# Editing a minibinder against a Streptomyces transcriptional regulator

The target is a helix-turn-helix transcriptional regulator from Streptomyces.

Target sequence: MIVLVDHVLSQGTLTQMRRAVGGDGSKAVLVLDTLQDDEFHEIVNYGVSAVVWRHEATRSRLIQAVLAAARGDGDLPADLLGRLIRQMGTGAQPAVAGGSRSPAHGLTPREVEVMRLVAEGFGTAKIAVELCYSERTIKDVMYKLTARLHLRNRAHAVAYALREGYI

Starting minibinder: MLKVTIEVDEDGNPLAIRFEDDAKITYTLEKKEDGIIVRGFVEDEDEELVELLVEAMREFLRRNR

Here is the predicted structure of the unmutated complex.
């Protein structure tokens, strides 16, 4: 489990959050002054366990957030939760599984799983076995992610994932 | 940025907690048979918040013997 304290969701804090949660599945707690509405997708996409506002940080609040995160529970401030609910409520209910919702930039959790194995030198057949997919599925994942992100080849995709903190 | 890392054993029980500010270790908490050993210092403008976090982590370690 990791706790990150900053004033805002800075690039450095975001990179550490992505590596911890996306890498080994660590639970993350954020202690921040503020979070912008256009940053909410990072909270949702990575499943951050808890957020504590620095101005509301008491011993009991911090203990509660850490214990909730350790159990795998969510613990968000009421104002943040209300903002997230409003943001989700302005769109139609998704009819498509969450795995089909690709970000405009970045990697989905499935793409991150594939990219970790690519970075370790695994071929498509080994990746398919390891993740319980067909080889065709792995090739399709690689094709779509490289096309969407304008990456030239497999090595470029690995460099992107490393540079952005996904792996 | 302050980063707090929790080290666990193979069963998931917490063993130690490390506080790092800009990659400099400021505090460590280690679980021992007779209690929790706290080492470190605070020289940051966020001293009050860091102390609250240290107390929260001490309680977390105590509850997860």
């Amino acid at each position: 489990m990791i706790v990150l304290v900053d004033h805002v969701l800075s690039q450095g804090t975001l990179t550490q959050m992505r590596r911890a949660v996306g890498g080994d599945g660590s639970k993350a707690v954020l202690v921040l002054d503020t979070l912008q509405d256009d940053e909410f997708h990072e909270i949702v996409n990575y499943g951050v366990s808890a957020v504590v506002w620095r101005h509301e940080a008491t011993r009991s609040r911090l203990i509660q957030a850490v214990l909730a995160a350790a159990r795998g529970d969510g613990d968000l401030p009421a104002d943040l939760l209300g903002r997230l609910i409003r943001q989700m409520g302005t769109g139609a209910q998704p009819a498509v599984a969450g795995g089909s919702r690709s970000p405009a930039h970045g990697l989905t959790p499935r793409e991150v799983e594939v990219m970790r194995l690519v970075a370790e030198g695994f071929g498509t057949a080994k990746i398919a076995v390891e993740l319980c997919y067909s080889e065709r599925t792995i090739k399709d994942v690689m094709y779509k992610l490289t096309a969407r992100l304008h990456l030239r080849n497999r090595a470029h995709a690995v460099a992107y994932a490393l540079r952005e903190g996904y792996i | 940025m302050l980063k707090v890392t929790i080290e666990v054993d193979e069963d998931g029980n917490p063993l130690a907690i490390r506080f790092e500010d800009d990659a400099k270790i400021t505090y460590t908490l280690e679980k021992k048979e007779d209690g929790i050993i706290v080492r470190g210092f605070v020289e940051d403008e966020d001293e009050e918040l860091v102390e609250l976090l240290v107390e929260a982590m001490r309680e977390f370690l105590r509850r997860n013997r």

All structures and outcomes here were predicted by a model, and none was measured.

## 1. Glu55Ile/Ala56Ile

With Glu55Ile/Ala56Ile in the binder's helix, the prediction came out behind the starting sequence, which served as the working design. Glu55 had rested against the target's Arg59, and Ala56 against its Leu62 and Ile63. The variant could not be placed reliably. Isoleucine may have crowded a space suited to alanine, but the edits were not separated.

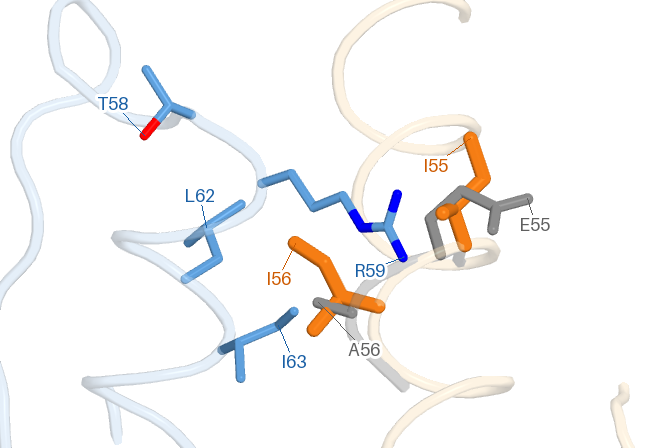
Ala56Ile and Glu55Ile near target Arg59, Leu62 and Ile63, with old side chains gray, new ones orange and target residues blue. Here and below, any dashes link polar atoms that lie close in one sampled model; the discussion ignores those that don't recur across predictions.

## 2. Leu53Ser

Leu53Ser fell behind in the prediction. The binder's helical Leu53 had touched the target's Leu62, and with serine the binding arrangement became uncertain. A small polar side chain probably left that hydrophobic surface poorly covered.

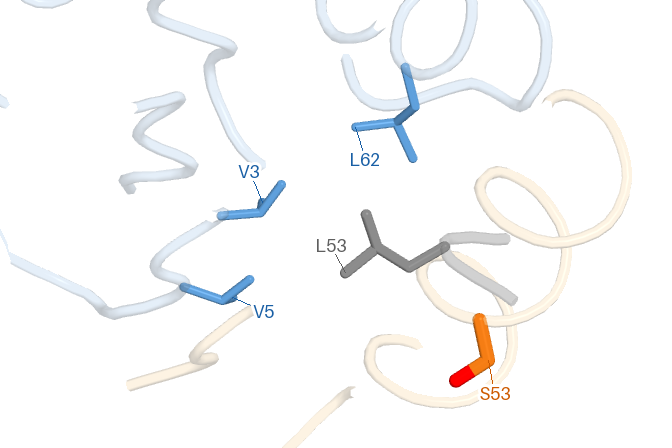
Leu53Ser, laid onto the earlier design's pose, near target Val3, Val5 and Leu62.

## 3. Met1Asp/Leu52Ala

The binder carrying Met1Asp/Leu52Ala came out behind. Its terminal Met1 had lain against the target's Thr13 and Gln16, and its helical Leu52 against Arg59. Both edits shortened nonpolar side chains, and either could explain why no dependable complex emerged.

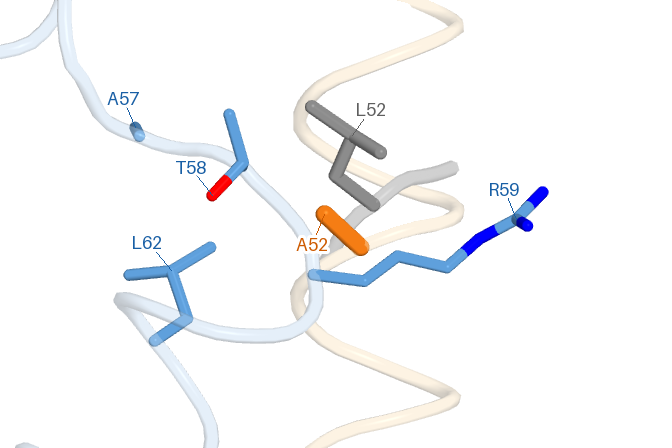
Leu52Ala near target Ala57, Thr58, Arg59 and Leu62.

## 4. Leu2Ala/Lys3Phe

The prediction put Leu2Ala/Lys3Phe, in the binder's first strand, behind the working design. Leu2 had met the target's Val5 through both backbone hydrogen bonding and side-chain contact, while Lys3 lay along the target's Ile2 and Leu4. The new placement was unreliable, perhaps because a smaller side chain or a rigid ring disturbed this strand pairing.

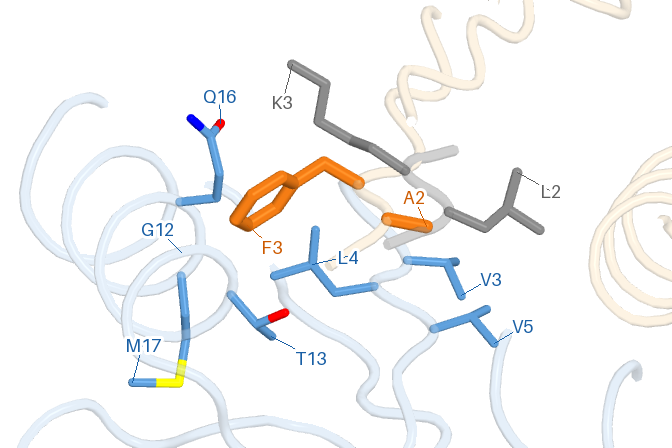
Lys3Phe and Leu2Ala, laid onto the earlier design's pose, near target Val3, Leu4, Val5 and Gln16.

## 5. Val4Lys/Ala56Gly

Val4Lys/Ala56Gly came out behind. The binder's Val4 had paired with and nestled against the target's Val3, and Ala56 had faced the target's helix. No trustworthy arrangement replaced these contacts. Lysine brought charge to a nonpolar site and glycine tends to loosen helices, so either edit was a plausible cause.

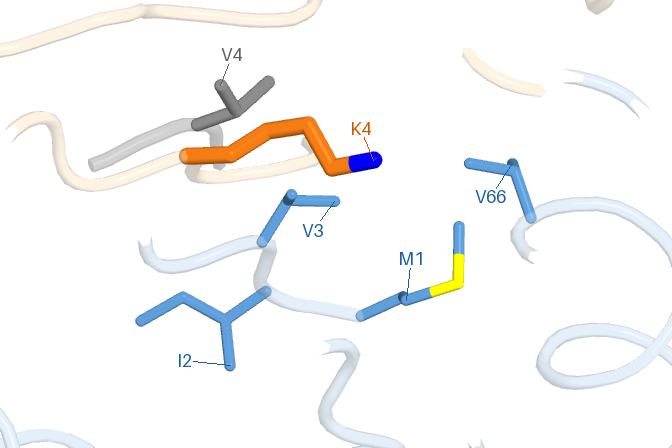
Val4Lys, laid onto the earlier design's pose, near target Met1, Ile2, Val3 and Val66.

## 6. Leu52Glu

Leu52Glu finished about level in the prediction and was not kept. Like leucine, glutamate lay against the target's Arg59, but it added a salt bridge and a hydrogen bond to that residue's backbone. The binder's Leu53 also reached the target's Val3. The cost of taking a charge out of water may have offset these gains.

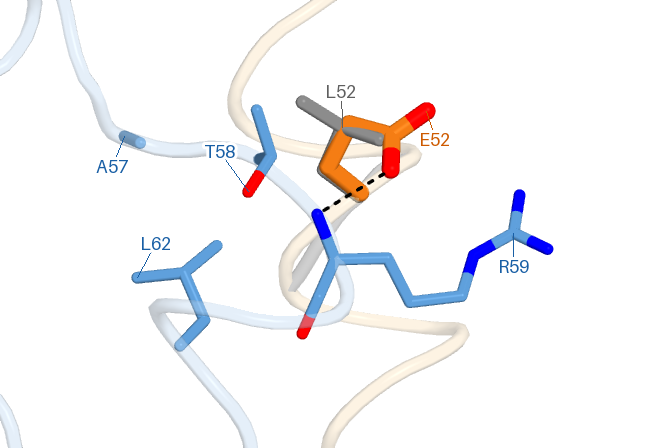
Leu52Glu near target Thr58, Arg59 and Leu62.

## 7. Leu2Glu/Leu52Ala

Combining Leu2Glu with Leu52Ala left the binder behind. The leucines had covered the target's Val5 and Arg59, respectively, and without them the model could not settle on a complex. Both positions had now featured repeatedly in losing designs, though always alongside another edit.

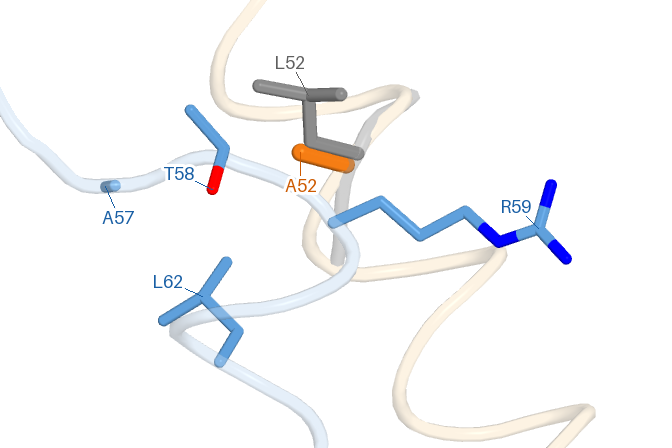
Leu52Ala beside target Ala57, Thr58, Arg59 and Leu62.

## 8. Val4Ala/Met57Gln

Val4Ala/Met57Gln ended behind the working design. The binder's Val4 had touched the target's Val3, and its helical Met57 the target's Val66. The variant's position was doubtful. Alanine is smaller and glutamine more polar than the residues they replaced, so both may have weakened hydrophobic burial.

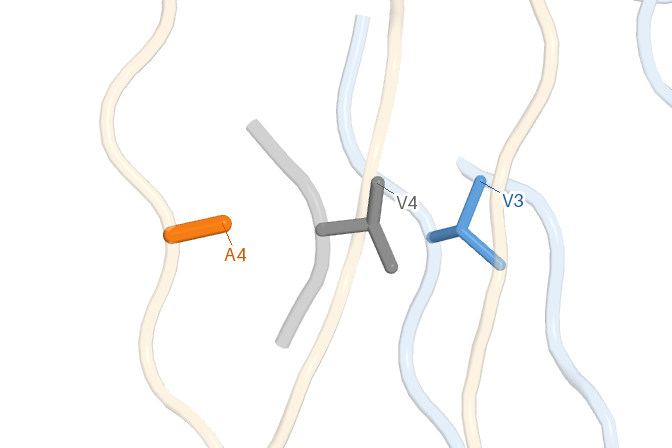
Val4Ala, laid onto the earlier design's pose, beside target Val3.

## 9. Ile6Lys/Arg63Tyr

For Ile6Lys/Arg63Tyr, the prediction came out behind. Ile6, in the binder's first strand, had made backbone hydrogen bonding and side-chain contact with the target's Met1, while Arg63, late in the helix, leaned on the target's Leu67. The variant could not be positioned with confidence. Charge beside methionine may have been unfavorable, but the tyrosine could also have contributed.

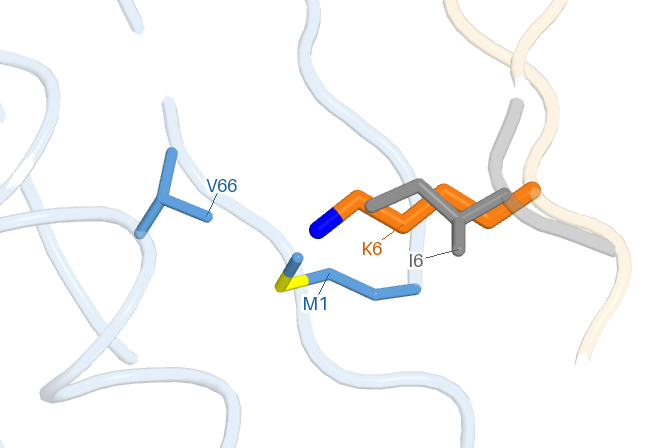
Ile6Lys, laid onto the earlier design's pose, near target Met1 and Val66.

## 10. Val8Tyr

Val8Tyr came out far ahead and became the working design. Valine, in the binder's first strand, had made no lasting target contact, whereas tyrosine hydrogen-bonded to the backbone of the target's Met1. The binder's Met1, Thr5 and Leu53 gained contacts with the target's Asp6, Ile2 and Val3, respectively, although Ile6 lost its backbone bond to the target's Met1. The longer side chain seemed to anchor the target's N-terminus and adjust the fit along the strand.

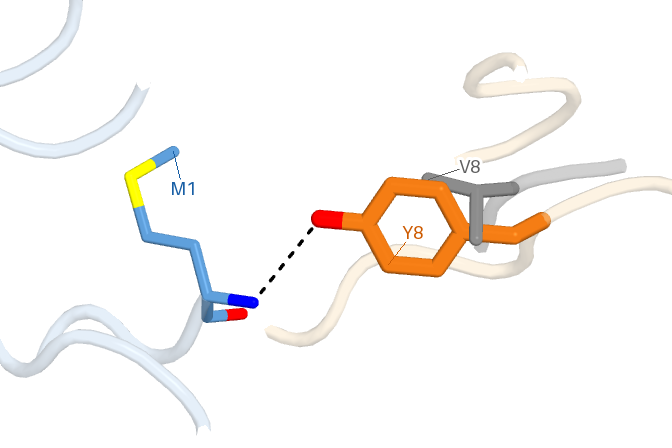
Val8Tyr beside target Met1.

## 11. Leu52Glu/Phe60Ile

Leu52Glu/Phe60Ile ran roughly even with the working design and was set aside. Glu52 kept leucine's contact with the target's Thr58 and hydrogen-bonded to the backbone of Arg59, without a salt bridge. Phe60, in the binder's helix, had spanned the target's Met1, Val66, Leu67 and Ala70, while isoleucine reached only Ile63 and Val66.

The binder's Tyr8 traded its hydrogen bond for side-chain contact with the target's Met1. Its Ile6 regained the backbone bond and touched the target's Val66. Gains and losses may have balanced.

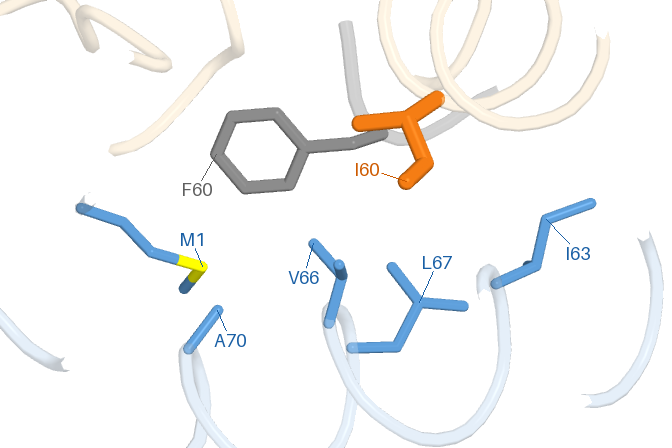
Phe60Ile near target Met1, Ile63, Val66, Leu67 and Ala70.

## 12. Asn13Arg/Leu49Met

Asn13Arg/Leu49Met landed far behind in the prediction. Binder position 13, in a loop, had no persistent target contact either way. In the helix, Met49 kept leucine's contacts with the target's Val31 and Arg54 and added Ala57. Elsewhere, the binder's Ile6 recovered its backbone bond, but Tyr8 lost its hydrogen bond, and contacts with the target's Asp6 and Ile2 were lost.

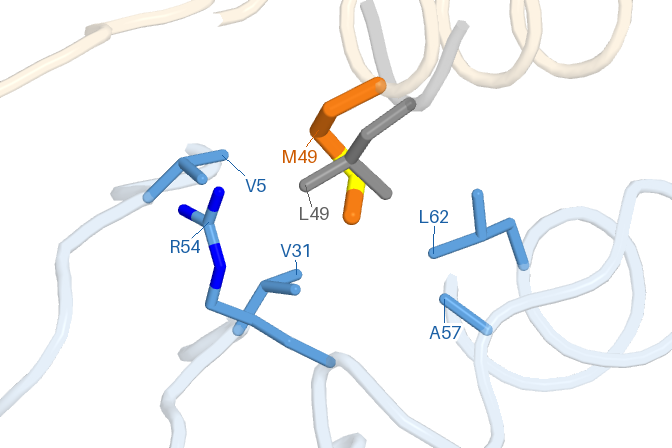
Leu49Met near target Val31, Arg54 and Ala57.

## 13. Leu49Met

Leu49Met alone also came out far behind, so it was sufficient for a large loss. Methionine again added the target's Ala57, and the binder's Ile6 regained its backbone bond. However, the binder's Met1, Thr5 and Leu53 lost the contacts that had arrived with Tyr8. A longer, more flexible side chain may have seated the helix less well than branched leucine, despite touching more of the target.

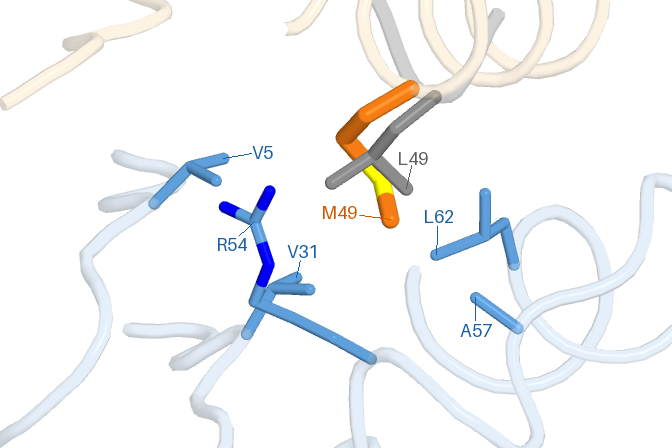
Leu49Met beside target Val5, Val31, Arg54, Ala57 and Leu62.

## 14. Lys31Arg/Phe60Ile

The prediction placed Lys31Arg/Phe60Ile behind. Position 31, in the binder's third strand, made no stable target contact with either residue. Ile60 again met only the target's Ile63 and Val66. The binder's Tyr8 lost its hydrogen bond as Ile6 regained its own, and Lys3 and Leu53 slipped from the target's Ile2 and Val3. The missing ring was the likelier cause, since it had sat in the interface.

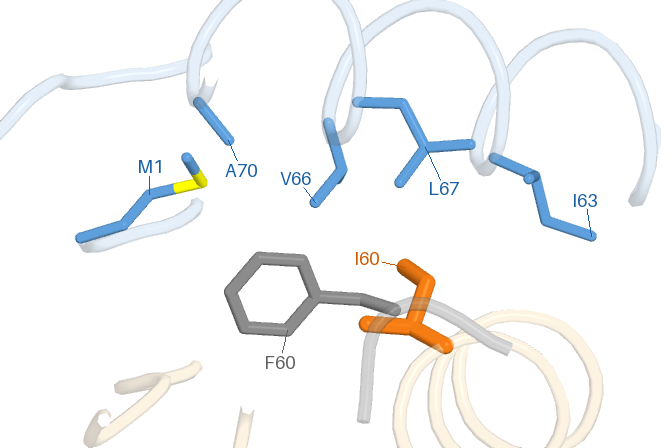
Phe60Ile among target Met1, Ile63, Val66, Leu67 and Ala70.

## 15. Phe60Met/Arg63Tyr

Phe60Met/Arg63Tyr trailed the working design. Like isoleucine, Met60 touched the target's Ile63 and Val66 but missed Met1, Leu67 and Ala70. Tyr63 gave up arginine's contact with the target's Leu67, and the binder's Tyr8 lost its hydrogen bond. A new salt bridge from the binder's Glu59 to the target's Arg59 apparently did not compensate.

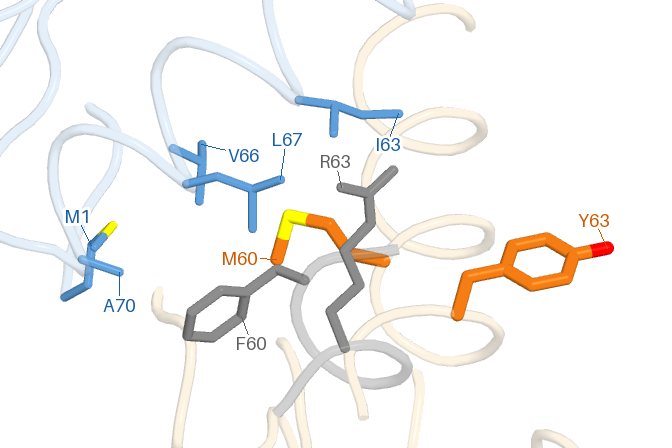
Phe60Met and Arg63Tyr near target Met1, Val66, Leu67 and Ala70.

## 16. Lys31Arg/Val42Ala

Lys31Arg/Val42Ala came out ahead, and both edits joined Tyr8 in the working design. Neither the binder's strand position 31 nor its loop position 42 steadily touched the target, before or after. The contacts did not explain the gain, and neither edit could be credited alone.

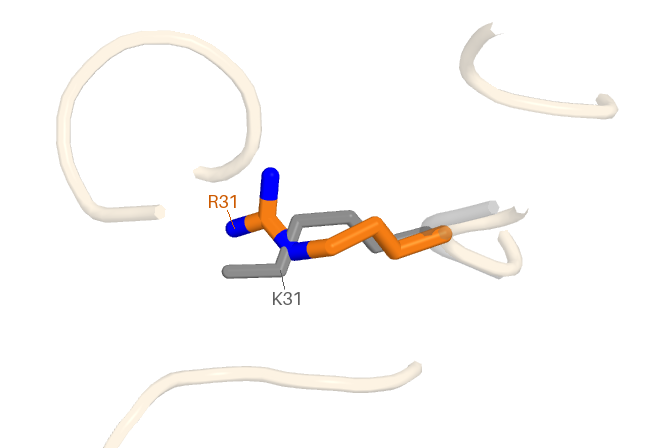
Lys31Arg, with no target residue close enough to be drawn.

## 17. Phe60Ile

On its own, Phe60Ile came out behind and was not kept. Isoleucine touched the target's Ile63, Val66 and Leu67 but lost Met1 and Ala70. The binder's Tyr8 hydrogen bond and the salt bridge from its Asp46 to the target's Arg54 also disappeared. Phenylalanine's ring probably helped by bridging the target's helix and N-terminus, although the even result in design 11 suggested that context could offset its removal.

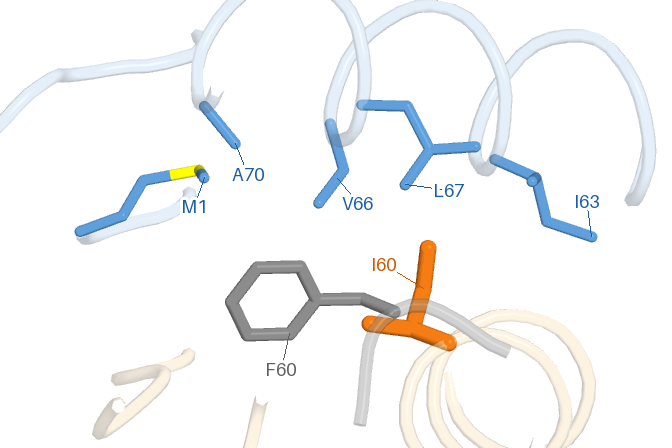
Phe60Ile beside target Met1, Ile63, Val66, Leu67 and Ala70.

## What the predictions favor

Design 16, carrying Val8Tyr/Lys31Arg/Val42Ala, was the best overall. It came out far ahead of the start, with a confidently modelled interface.

Final sequence: MLKVTIEYDEDGNPLAIRFEDDAKITYTLERKEDGIIVRGFAEDEDEELVELLVEAMREFLRRNR

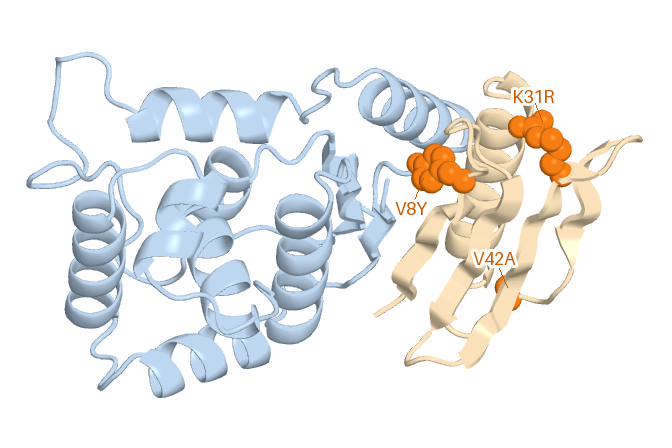
The whole final complex, with the target pale blue, the binder pale orange and side chains that differ from the start as orange spheres.

The predictions favored a binder strand paired with the target's N-terminal strand. Nonpolar Leu2, Val4 and Ile6 met the target's Val5, Val3 and Met1, and Tyr8 supplied reach and hydrogen bonding to that methionine's backbone. The binder's Met1 and Lys3 extended the interface to the target's Gln16.

Along the binder's helix, they favored leucine at 49 against the target's Val31 and Arg54, leucine at 53 against its Val3 and Leu62, and an aromatic ring at 60 spanning its Met1, Val66, Leu67 and Ala70. Small Ala56, nonpolar Met57 and long Arg63 also lined the target's helix, though they were edited only in pairs. Binder position 52 accepted leucine or glutamate beside the target's Arg59, and nearby Asp46 formed a salt bridge with the target's Arg54.

The clearest edits to avoid were methionine at binder position 49, serine at 53 and, in most contexts, isoleucine at 60. On the weaker evidence of paired edits, the predictions also disfavored shrinking or charging the nonpolar side chains of the binder's first strand.